Editing a nanobody against Rof

The target was the transcriptional antiterminator Rof from Gammaproteobacteria.

Target sequence: MTDDYRPVACSQHEAYEYAVLRQSMLDLNWHDEGGNRCRARVVPIDVVTRDRAEYLVVKQEDKVIRSIRLDRIIEAREVAGGEGQLDR

Starting nanobody, numbered sequentially along the chain: EVQLQASGGGLVQAGGSLRLSCAASGRTSSIFLLAWFRQAPGKEREFVTAIIWSKDETSYTDSVKGRFTISRDNAKNTVYLEMNSLKPEDTAVYYCATLELRDGVQAGPEKDYDYWGQGTQVTVSS

Predicted structure:
């Protein structure tokens, strides 16, 4: 059985939504579904709810579009521009 | 529970153009991504391009960037691949495939795709 989704704080959810609106490049750290630590620079495209879980949809550099469950994100830092981290 | 029908393949001279279509039916509301893959003789099937089903966000493999365009007709549940400036190395069987949104999916790996259409042959002569 895979882990059940644990909703993130409202402020974190809003920060991801703002990053989508601002088209901010993020230096993102997360755990994949197998527990492996991942890191990439991404442009957030959308925040989507499906089947009682919330996902950040991102576009990695030349890699393809990817979904990341919000509760698996360890850290997100805005890169270019440097203003406002997702934790605000 | 999604059925996909790919069409539009054919024979064309280098530099020419073709448009492929992928018509979706069944539980189309469950689709998150639709992608085109291709397989040349003797090679592994490779990712070409994808589009988010509900949004005009796209991804392209480097070798087709600027030459291929993926687009969607919401009314017809159909996705198109416009292929321009075709080269002999574009010769392949082209497949469309869809995946549903879930934890950890990516547009590129074929293992993530749930439903596949029959292939359509594209042959580019020099």
């Amino acid at each position: 059985m895979t882990d059940d989704y644990r909703p993130v704080a409202c402020s974190q959810h809003e920060a991801y939504e703002y990053a989508v609106l601002r088209q901010s490049m993020l230096d993102l750290n997360w755990h994949d579904e197998g527990g492996n630590r991942c890191r990439a620079r991404v442009v957030p495209i959308d925040v989507v709810t499906r089947d009682r879980a919330e996902y950040l949809v991102v576009k990695q550099e030349d890699k393809v579009i990817r979904s990341i469950r919000l509760d698996r994100i360890i850290e997100a830092r805005e890169v270019a521009g440097g203003e406002g981290q997702l934790d605000r | 529970e999604v059925q996909l029908q790919a069409s539009g393949g054919g024979l064309v001279q280098a530099g020419g153009s073709l448009r492929l279509s992928c018509a979706a039916s069944g539980r189309t509301s469950s689709i998150f991504l639709l992608a085109w893959f291709r397989q040349a003789p003797g090679k592994e099937r490779e990712f070409v391009t994808a589009i988010i089903w509900s949004k005009d966000e796209t991804s392209y493999t480097d070798s087709v960037k600027g030459r291929f365009t993926i687009s969607r007709d919401n009314a017809k549940n159909t996705v198109y691949l416009e292929m321009n400036s075709l080269k002999p190395e574009d010769t392949a069987v082209y497949y469309c495939a869809t995946l549903e949104l879930r934890d950890g999916v990516q547009a590129g790996p074929e293992k993530d795709y749930d439903y596949w259409g029959q292939g359509t042959q594209v042959t580019v002569s020099s």

All structures and binding outcomes here were computed predictions, not measurements.

Round 1 made L101→E in the binder's CDR3, where the leucine lay against target V48, R50 and Y55. The complex was predicted to be looser than with the starting design, and the edit was dropped. The glutamate kept those neighbours and hydrogen-bonded to target S67, but binder S30, R102 and V105 lost backbone hydrogen bonds. A charge probably suited this partly nonpolar patch poorly.

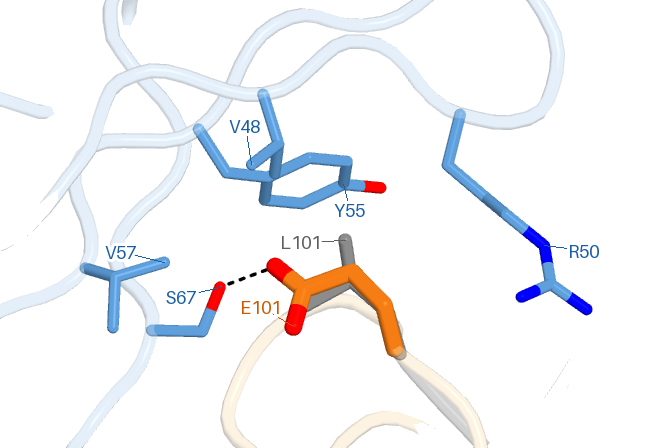
L101→E, with the old side chain in gray, the new one in orange, and target V48, R50, Y55 and S67 in blue. Each close-up shows one of several predicted models, with close polar atoms joined by dashes; a bond that most other predictions lack is treated as absent in the text.

Round 2 combined S59→L in CDR2 with G104→Y in CDR3. The serine rested on target I65, and the glycine grazed target E33 and S67. Modelled binding was weaker than for the starting design, so neither was kept. The leucine spread across target K63 to I65, and the tyrosine reached target H31 to E33 and R72. Binder D103 stopped packing against R72, suggesting that the added bulk disturbed existing contacts.

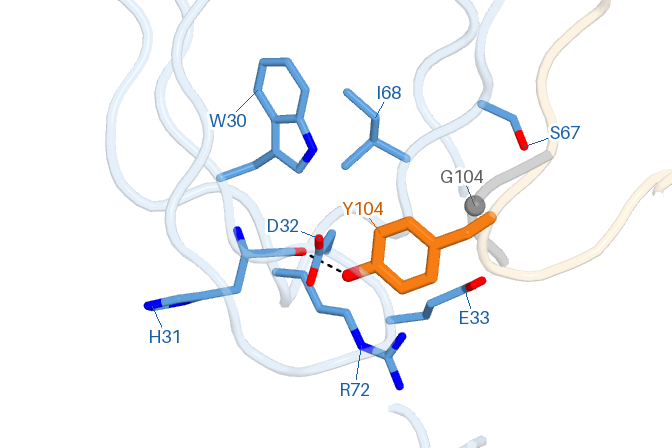
G104→Y beside target H31, D32, E33 and R72.

Round 3 made P109→S at a CDR3 position with no lasting target contact. The complex was predicted to form more readily, and this became the best design so far. The serine also stayed off the target, but binder D103 gained a hydrogen bond to the backbone of target R69. Removing the rigid proline may have let the loop settle better.

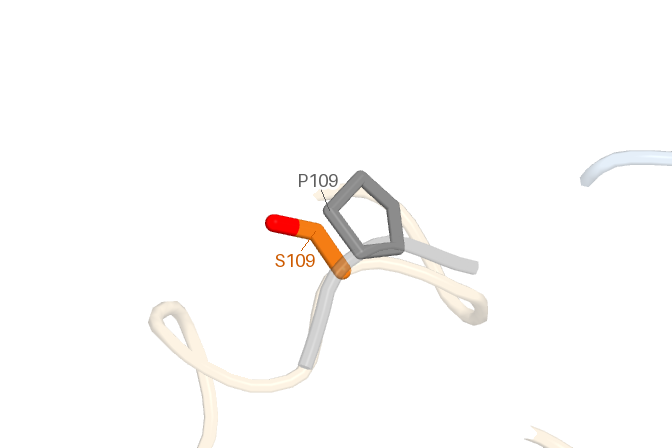
P109→S, with no target residue near enough to be drawn.

Round 4 paired T58→V in CDR2 with D103→Y in CDR3. The threonine's backbone hydrogen-bonded to target K59. The aspartate, though close to the like-charged target E33, held target R69 and formed a salt bridge with target R72. Predicted binding fell sharply, and both edits were discarded. The valine preserved the backbone bond, while the tyrosine bonded to the backbone of target H31 and D32. Losing the salt bridge and the R69 hydrogen bond seemed the likelier cause.

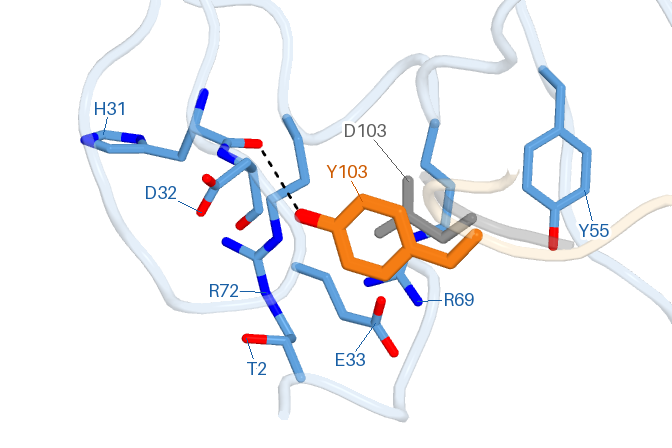
D103→Y among target H31, D32, E33, R69 and R72.

Round 5 tried S30→E in CDR1 with L101→W. The serine's backbone bonded to target R50, and the leucine covered target V48, R50 and Y55. Much of the computed affinity was lost, and the pair was set aside. The glutamate made no stable contact, the tryptophan missed V48, and binder G104 lost its backbone pairing with target S67. The ring may have been too large, though either edit could have contributed.

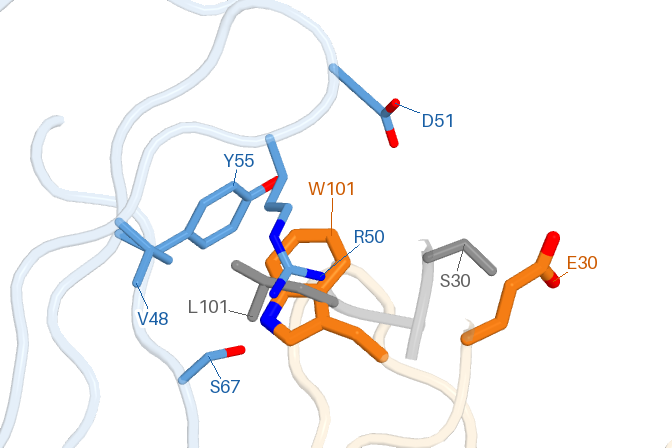
L101→W and S30→E with target V48, R50, Y55 and S67.

Round 6 made V105→P in CDR3, where the valine's backbone paired with target S67. The variant was expected to bind more loosely than the best design so far, so valine stayed. The proline only brushed target I65 to S67. Lacking an amide hydrogen, it probably could not maintain the pairing along this target strand.

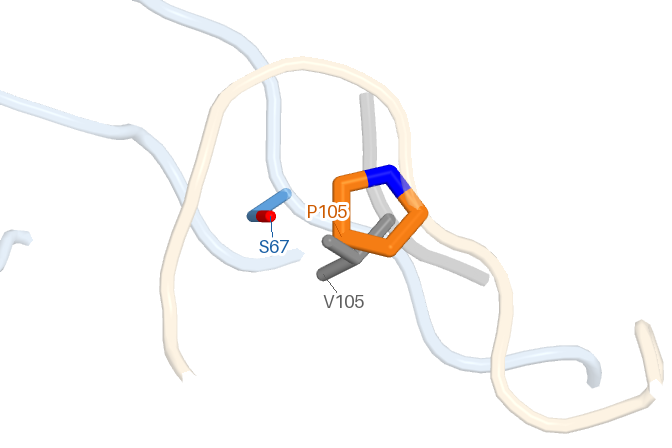
V105→P next to target S67.

Round 7 made D103→W alone, replacing the aspartate that engaged target R69 and R72. The modelled complex was far looser than with the best design so far, and the edit was rejected. The tryptophan lay against target D32, E33, R69 and R72 without the salt bridge or hydrogen bond. Broader packing apparently could not replace those polar interactions.

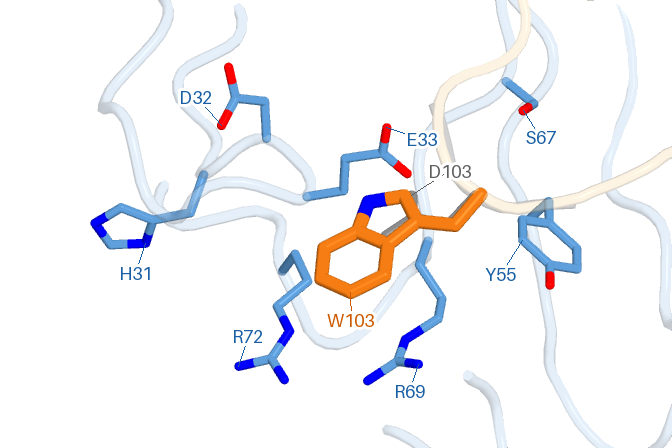
D103→W among target D32, E33, R69 and R72.

Round 8 combined K55→N in CDR2 with V105→Q. The lysine leaned on target I45 and bonded to its backbone, while the valine paired with target S67. The binder came out much weaker in the prediction, and neither edit was retained. The asparagine kept the backbone bond and added a bond to target D46, but lost the I45 packing. The glutamine still paired with S67, although binder G104 lost a bond there. Losing the lysine's long nonpolar stem may have mattered, but the two effects could not be separated.

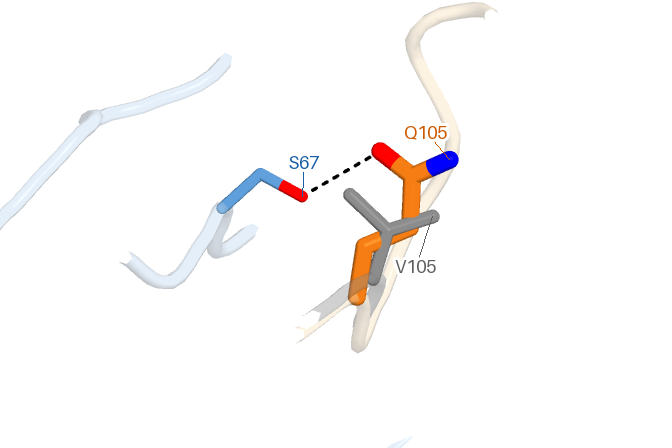
V105→Q next to target S67.

Round 9 joined S59→N with Q106→D in CDR3. The serine bonded to the backbone of target K63 and touched target I65, and the glutamine lay along target V64 and R66. The complex was predicted to form less readily, so both were dropped. The asparagine widened its contacts, and the aspartate traded packing for a salt bridge with R66. That charge pair may have been worth less than the packing it replaced.

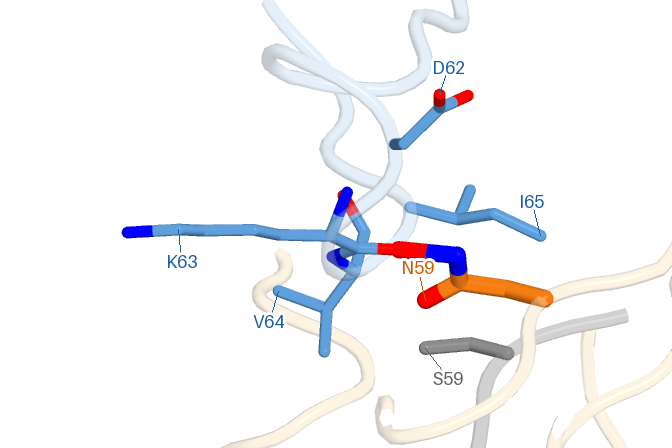
S59→N beside target K63, V64 and I65.

Round 10 made F32→L in CDR1, where the ring sat on target V57. Computed binding went down steeply, and phenylalanine stayed. The leucine still touched V57, so the contacts did not explain the drop. The larger, flat ring perhaps filled the space better.

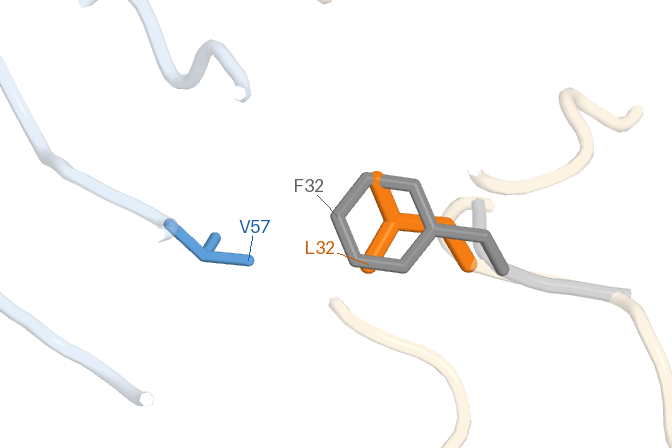
F32→L against target V57.

Round 11 made R102→S and D103→T in CDR3. The arginine's backbone bonded to target S67, and the aspartate held target R69 and R72. The result was a large loss of predicted affinity, and neither edit went forward. The serine kept the backbone bond, but the threonine merely rested against target E33 and R72. As with tyrosine and tryptophan here, the missing carboxylate was a plausible cause.

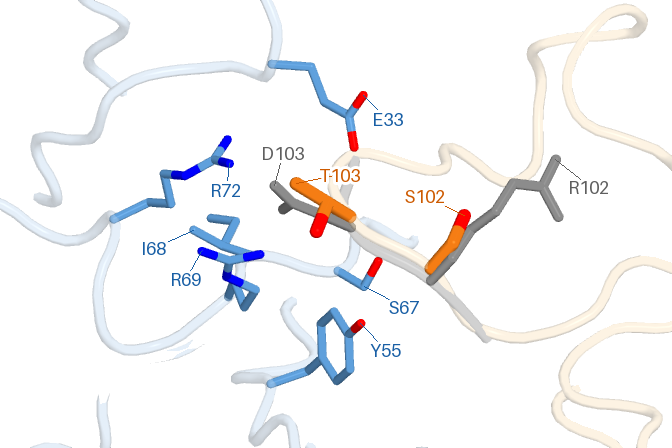
D103→T and R102→S with target E33, S67, R69 and R72.

Round 12 paired L101→I with G108→N in CDR3. The leucine touched target V48, R50 and Y55, while the glycine had no regular partner. With these edits the binder was expected to hold the target more tightly, and both entered the best design so far. The isoleucine kept the leucine's contacts and added target S67, and the asparagine reached target V64. Either modest extension of packing could have supplied the gain.

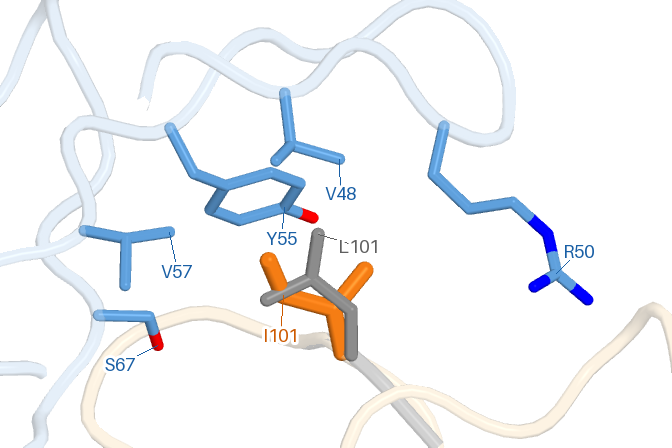
L101→I among target V48, R50, Y55 and S67.

Round 13 combined L99→T and A107→S in CDR3. The leucine had no persistent target contact, while the alanine touched target I65 and paired with its backbone. The complex was predicted to be tighter than with the best design so far, and both edits were carried forward. The threonine remained off the interface. The serine kept the alanine's contacts and added a hydrogen bond to the I65 backbone, which may have helped, though an indirect effect of binder T99 was also possible.

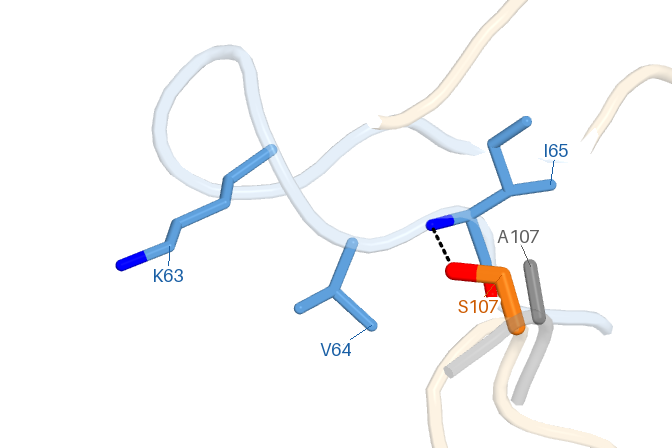
A107→S beside target K63, V64 and I65.

Round 14 tried S107→W with N108→G. The serine bonded to target I65, and the asparagine rested on target V64. Modelled binding was far weaker than for the best design so far, which stayed unchanged. The tryptophan kept the backbone pairing but lost the extra hydrogen bond, and the glycine only skimmed target K63. Binder V105 also lost its pairing with target S67, suggesting that the edits shifted the loop off the strand.

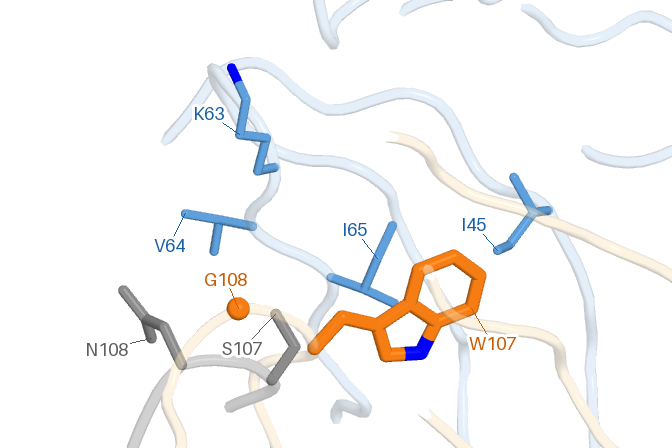
S107→W and N108→G with target I45, K63, V64 and I65.

Round 15 combined F32→I with K55→N. The phenylalanine by then touched target V57 and S67, and the lysine lay on target I45. The complex was computed to form much less readily, and both edits were discarded. The isoleucine scarcely reached target V48, and the asparagine kept only the bond to the I45 backbone. Poorer packing at either site would fit this result and the earlier ones at these positions.

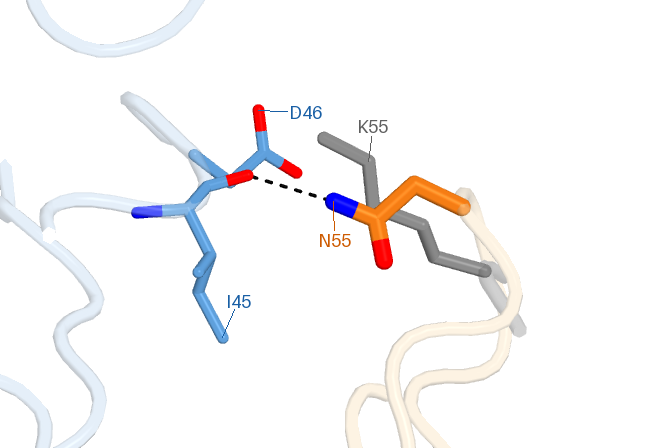
K55→N beside target I45 and D46.

Round 16 made E100→W in CDR3, where the glutamate formed a salt bridge with target R50. Predicted binding stayed about level, and the edit was not adopted. The tryptophan found no steady partner, which suggested that this salt bridge contributed little overall.

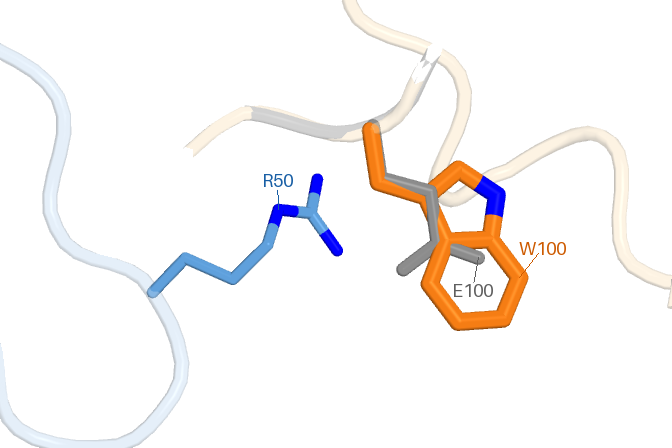
E100→W near target R50.

The best design overall came from round 13 and carried L99→T, L101→I, A107→S, G108→N and P109→S, all in CDR3. It was predicted to bind far better than the starting nanobody, with a confidently modelled interface.

Final sequence: EVQLQASGGGLVQAGGSLRLSCAASGRTSSIFLLAWFRQAPGKEREFVTAIIWSKDETSYTDSVKGRFTISRDNAKNTVYLEMNSLKPEDTAVYYCATTEIRDGVQSNSEKDYDYWGQGTQVTVSS

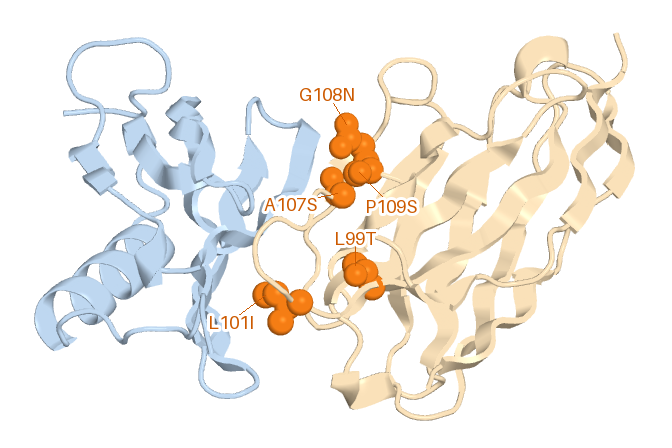
The final complex, with the target in pale blue, the binder in pale orange and the side chains that differ from the start as orange spheres.

The predictions favored a binder whose CDR3 backbone, at 104, 105 and 107, paired with the target strand from I65 to S67. Along that stretch they preferred G104, V105, Q106 against target R66, a small hydrogen-bonding serine at 107, and N108 against target V64, followed by serine instead of proline at 109. They also favored aspartate at 103 for target R69 and R72, a medium branched nonpolar residue at 101 for target V48, R50 and Y55, and phenylalanine at 32 for target V57. Lysine at 55 probably suited target I45, although it was only changed alongside other edits, while position 100 tolerated the loss of its charge.

The changes to avoid, by these predictions, were a negative charge at 101, proline at 105, and loss of the acid at 103 or the ring at 32. Paired edits also argued against large aromatics at 101, 104 and 107. New contacts tended to accompany better predicted binding when the existing strand pairing, packing and salt bridge to target R72 survived.